Mutating a minibinder against a Rieske protein

The target was a Rieske 2Fe-2S domain-containing protein from Actinomycetes.

Target sequence: MRDRVVVGRSADLADGDRLVVDVDGTEIGVFRIGGELYAYGNYCVHAGGPVCQGMIINRVVERLDADGRSLGDAFSDDVHIVCPWHGYEYDLRTGAHPGDPRVRLRDYRVFEQGGEIVVEL

Starting binder: SREEYKEQARELARKFTLLFEDVAGDNPKARELVEEFKEKAAGIDEVPKEEAMRIFSEYINKIFRALTKEQKLKFLKKYYELLPFMREFHRNQ

The two are predicted to dock like this:
Amino acid sequence: MRDRVVVGRSADLADGDRLVVDVDGTEIGVFRIGGELYAYGNYCVHAGGPVCQGMIINRVVERLDADGRSLGDAFSDDVHIVCPWHGYEYDLRTGAHPGDPRVRLRDYRVFEQGGEIVVEL
Amino acid sequence: SREEYKEQARELARKFTLLFEDVAGDNPKARELVEEFKEKAAGIDEVPKEEAMRIFSEYINKIFRALTKEQKLKFLKKYYELLPFMREFHRNQ
């Protein structure tokens, strides 16, 4: 049976930001990325670290010219969360580790309704 | 233990302060945020662990977003060096 819990207001979660809330003993991180909401359990698959307290980054890529020479670094559109324990990364749009998509965070359905952020457990 | 936790919180705050000052250079927005962090972190060993974690993650993100591209790259390299200290902090009380 799934419960719906209001975890915050839409106005309180800016793009690129997160809310970490405790919902009946379950810590859940809610992220707004590119205008869309994503929710994950605060439990890194690697060793159980508080992944949702990690650093939110756009993945760094090296741009190359036609001859393979570096045009310098740039930030890609891929947004990752970096677990603060061992630096395991997860794509915030999918919850998956980019090197092995079978490794993924527990996700939750999240949506906005009437100016509120709602998580479905 | 409680004393071990307090020492780890203070040590982590000192390490982040050094990292933030180093990467901020003369970037005025980042420097303003570093000073904000230092004020919030002054009593870091007197707040609950969950609040301390929130303060660290808040300022890590705020400062990172204020950095130039080159400063961001420097930040990422140095941030990785702090993970063992963050891990110990998170595991204690």

Every contact and outcome here reflects how a structure prediction model saw the interface, and none was measured in a lab.

1. F64->Y added a hydroxyl to a ring on the binder's third helix that lay against target M55, I57 and F75. The mutant was predicted to bind better and became the baseline. Y64 kept only the contact with target I57, so the contacts alone did not explain the gain.

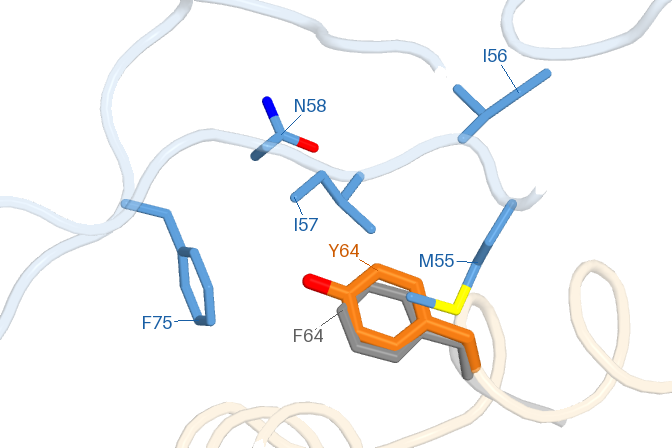
F64->Y beside target M55, I56, I57, N58 and F75, with the old side chain gray, the new one orange and target residues blue. Throughout, dashed lines are the polar contacts of just the one model drawn; the discussion ignores those that don't recur across predictions.

2. R65->H replaced a third-helix arginine that hydrogen-bonded to the backbone of target G16. The prediction hardly moved, and the baseline stayed. Histidine bonded to the backbone of target I56 instead, perhaps an even trade.

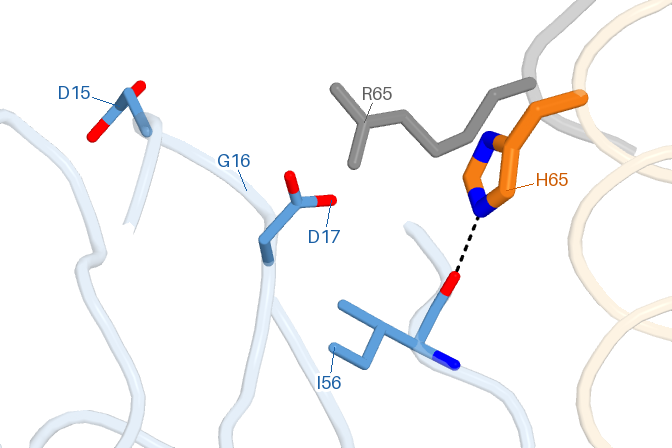
R65->H with target D15, G16, D17 and I56.

3. Y79->L removed an aromatic ring on the fourth helix that rested on target M55. This mutant came out far behind in the prediction and was dropped. It could not be placed confidently on the target. Methionine sits well against aromatic rings, and the smaller leucine may have lost that fit.

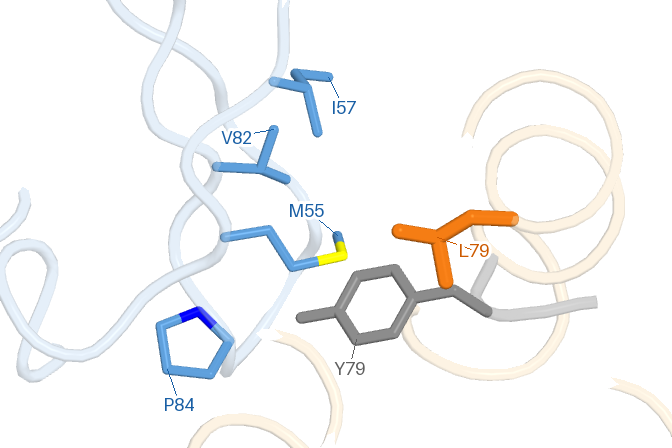
Y79->L near target M55, I57, V82 and P84.

4. L76->M changed a fourth-helix leucine nestled among target M55, I57 and F75. Predicted binding was far worse, so leucine stayed. No reliable binding arrangement emerged. Since methionine is also hydrophobic, the patch probably depended on leucine's compact, branched shape.

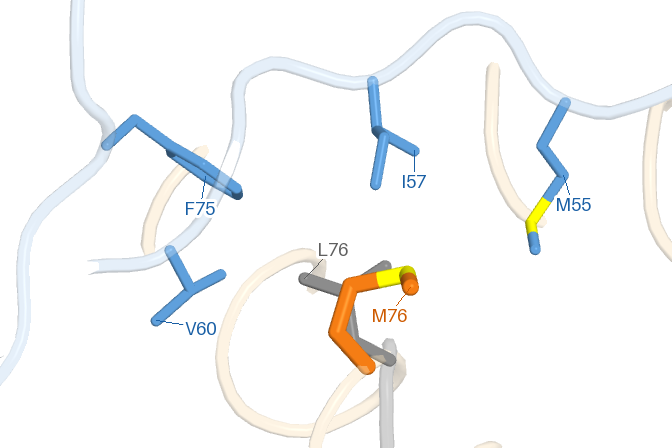
L76->M among target M55, I57, V60 and F75.

5. K69->Y put a ring at the start of the fourth helix, where lysine leaned on target F75. The mutant was predicted to bind worse and was set aside. Tyrosine touched target A74 and F75, and contacts appeared elsewhere, but binder L73 lost target V60. That loss may have outweighed the additions.

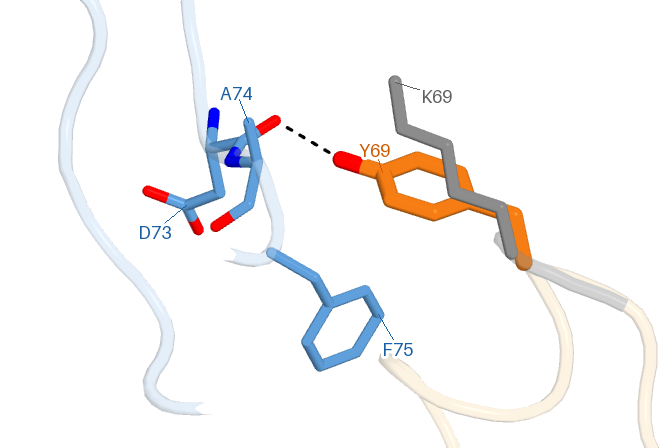
K69->Y beside target D73, A74 and F75.

6. L73->A trimmed a fourth-helix side chain that reached target V60, D73 and F75. It fell far behind the baseline in the prediction and was discarded. The binder's placement became uncertain, plausibly because a lone methyl group could not cover the surface that leucine had.

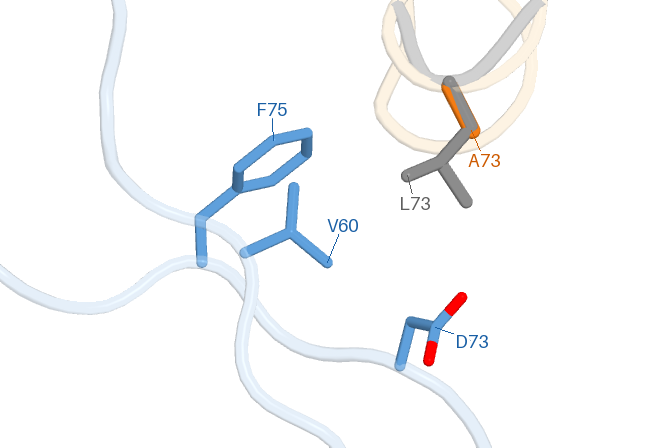
L73->A laid onto the earlier design's pose, with target V60, D73 and F75.

7. Y64->W enlarged the binder ring that touched target I57. Predicted binding was about the same, and tyrosine was retained. Tryptophan reached target M55, I57 and F75, and further contacts formed elsewhere. The site apparently had room for a bigger ring without rewarding it.

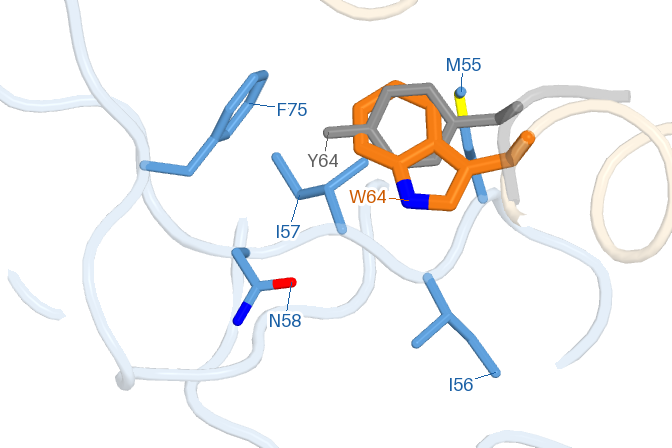
Y64->W with target M55, I56, I57, N58 and F75.

8. M53->E introduced a charge on the third helix, where methionine had no consistent partner in the baseline. The mutant came out ahead in the prediction and was carried forward. Glutamate lay against target W85, suggesting that a long side chain with a polar tip suited the edge of that indole ring.

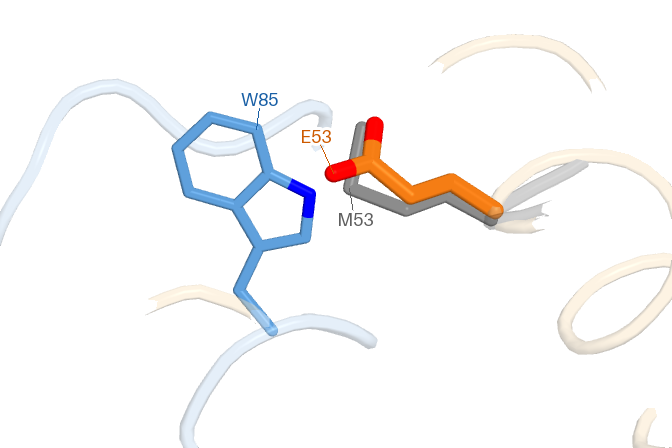
M53->E beside target W85, with the old binder laid onto the new pose.

9. H90->L replaced a histidine late in the fourth helix that both pressed against target W85 and hydrogen-bonded to it. The mutant was predicted to bind far worse and was not kept. Its position on the target was unresolved. Leucine offers neither a flat ring nor hydrogen bonding, and either could have mattered.

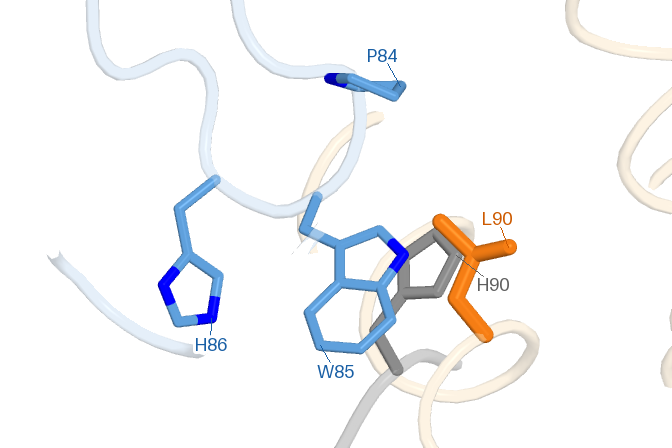
H90->L near target P84, W85 and H86.

10. S57->I exchanged a third-helix serine, hydrogen-bonded to the backbone of target Q53, for a branched hydrophobic residue. Predicted to bind better, this mutant became the baseline. Isoleucine settled against target Q53 and P84, while binder N61 lost a hydrogen bond to the backbone of target M55. Burying more nonpolar surface probably repaid the loss of both bonds.

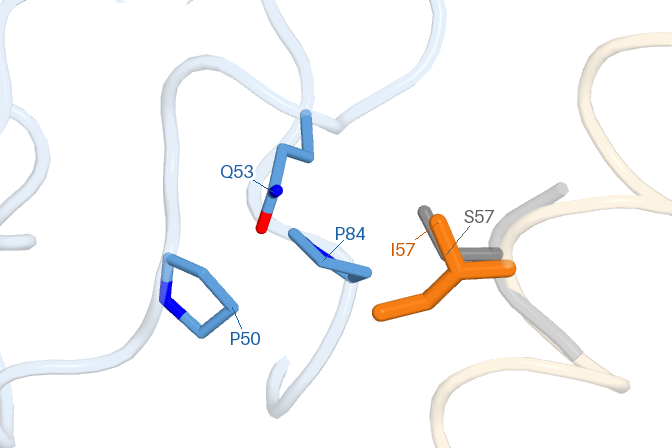
S57->I with target P50, Q53 and P84.

11. L83->I shifted the branch point of a fourth-helix side chain lying on target G87. The prediction came out level, leaving the baseline unchanged. Isoleucine only grazed target H86 and G87, and binder R87 lost its hydrogen bond to the target H86 backbone. This part of the interface seemed to tolerate some loosening.

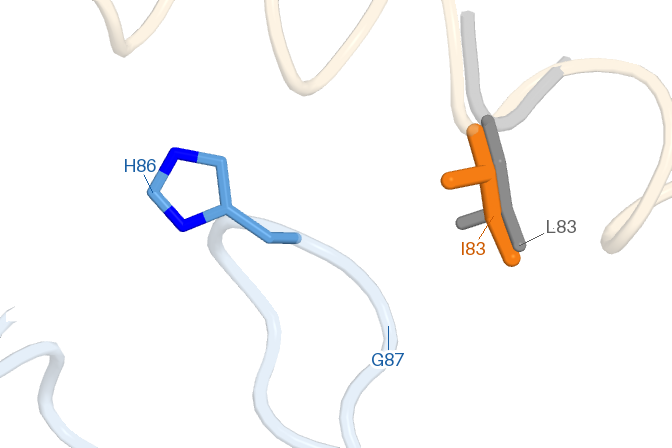
L83->I beside target H86 and G87.

12. F75->L shrank the binder's own F75, a fourth-helix residue in contact with target M55. The mutant came out behind in the prediction, so phenylalanine stayed. Leucine still touched target M55, and binder K77 gained a salt bridge to target D73. As at binder position 79, a ring was likely the better partner for that methionine.

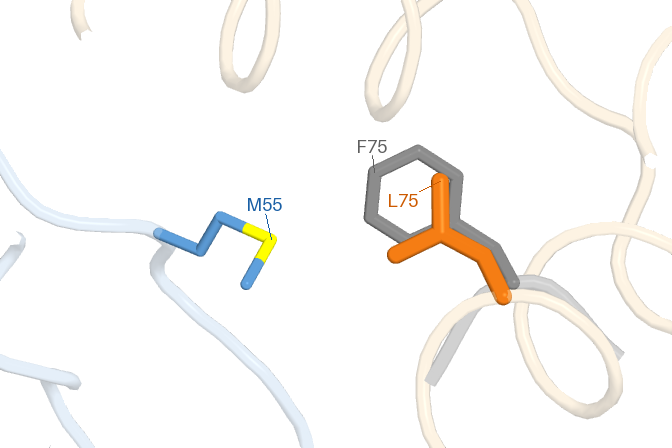
Binder mutation F75->L next to target M55.

13. E50->S shortened a third-helix glutamate that had no lasting contact with the target. Predicted binding was essentially unchanged, and the mutation was not adopted. Serine found no partner either, as might be expected outside the interface.

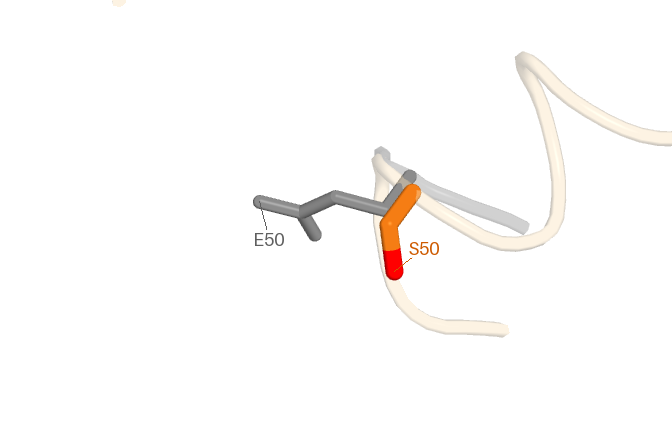
E50->S, with no target residue close enough to draw.

14. T68->N altered the loop between the third and fourth helices, where threonine did not regularly touch the target. The mutant roughly tied with the baseline in the prediction, and threonine remained. Asparagine was similarly unengaged, which probably explained the indifference.

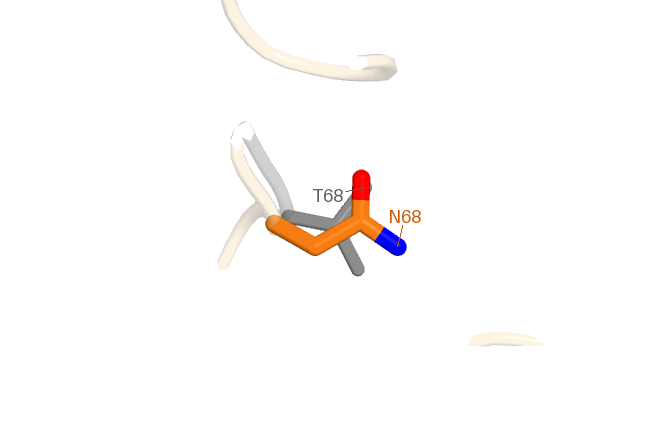
T68->N, with no target residue within drawing range.

15. Y80->R replaced a fourth-helix tyrosine that hydrogen-bonded to target E89. It was predicted to bind about equally well, and the baseline stood. Despite its opposite charge, arginine formed no stable contact with that glutamate or any other target residue. The original bond apparently contributed little.

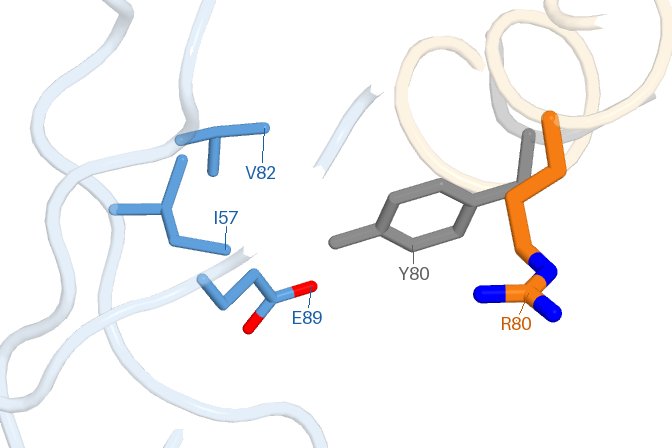
Y80->R with target I57, V82 and E89.

16. H90->M put a flexible chain in place of the binder histidine resting on target W85. The prediction put this mutant far behind, and it was dropped. Methionine still touched target W85, but binder R87 lost its hydrogen bond to the target H86 backbone. That bond had also vanished with L83->I at little cost, so the likelier cause, shared with H90->L, was losing histidine's polar ring.

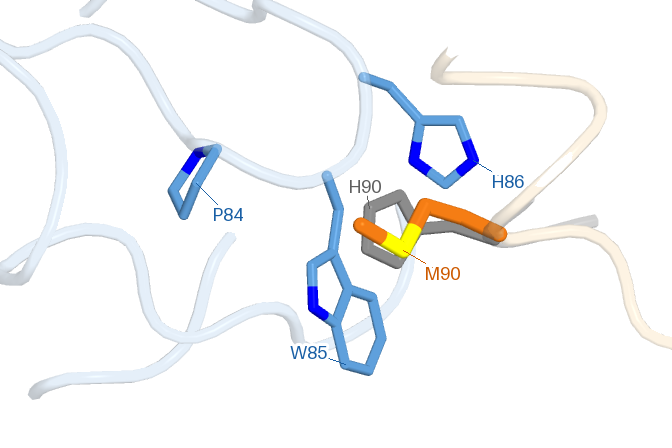
H90->M near target P84, W85 and H86.

17. L76->K placed a charge where the binder's leucine met target M55, I57 and F75. The mutant was predicted to bind far worse and was rejected. Lysine kept target I57 and hydrogen-bonded to target N58, but gave up the other two partners, and binder K69 also lost target F75. Together with L76->M, this suggested that the site needed both hydrophobicity and a particular shape.

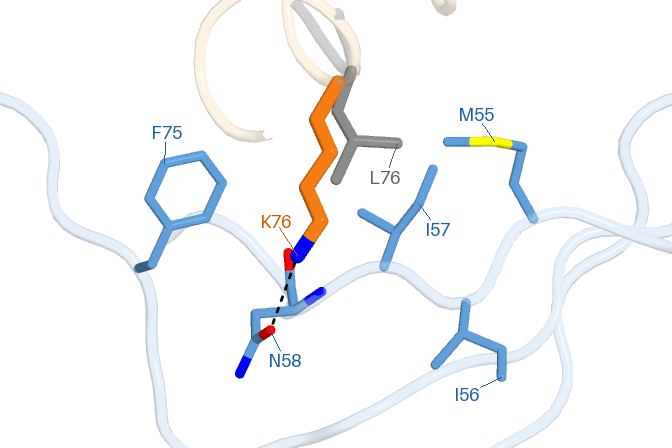
L76->K with target M55, I56, I57, N58 and F75, the old binder laid onto the new pose.

18. E53->Q neutralized the binder glutamate, which by now hydrogen-bonded to target W85 as well as lying against it. Predicted binding held steady, and glutamate was kept. Glutamine preserved the contact without the bond, implying that neither the charge nor that bond was essential.

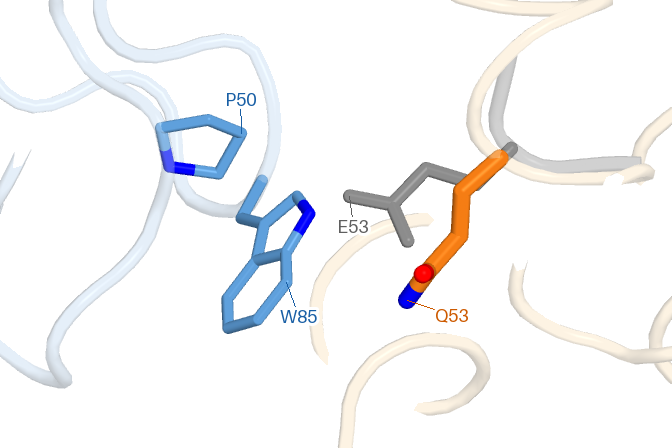
Binder mutation E53->Q beside target P50 and W85.

The best design combined M53->E + S57->I + F64->Y. It was predicted to bind far better than the starting binder, with a confidently modelled interface.

Final binder: SREEYKEQARELARKFTLLFEDVAGDNPKARELVEEFKEKAAGIDEVPKEEAERIFIEYINKIYRALTKEQKLKFLKKYYELLPFMREFHRNQ

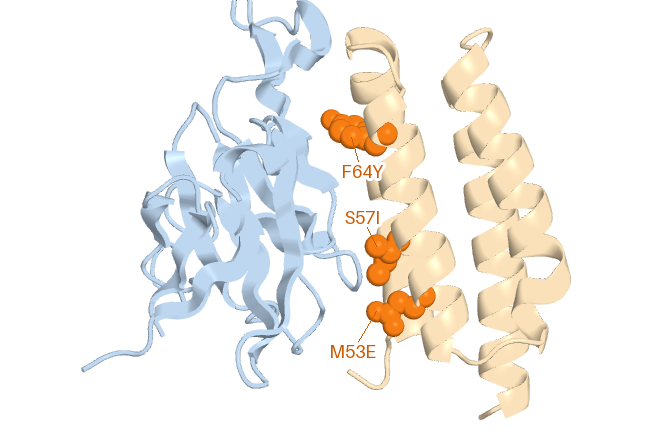
The whole final complex, with the target pale blue, the binder pale orange and side chains that differ from the start as orange spheres.

Overall, the predictions favored a binder that closely covered the target's hydrophobic patch of M55, I57, V60 and F75. That meant leucines at binder positions 73 and 76, and aromatic rings at binder positions 75 and 79 facing target M55. At binder position 64, tyrosine or tryptophan, both rings with a polar group, was preferred to phenylalanine.

Around the target's P84 and W85 loop, the predictions favored histidine at binder position 90, isoleucine at 57, and glutamate or glutamine at 53. Binder positions 50, 65, 68, 80 and 83 each tolerated the one alternative tried. The binder changes to avoid were shrinking L73, F75 or Y79, making L76 flexible or charged, replacing H90 with a nonpolar chain, and putting tyrosine at 69. Extra contacts or a new salt bridge did not rescue predicted binding when the fit against the hydrophobic patch was disturbed.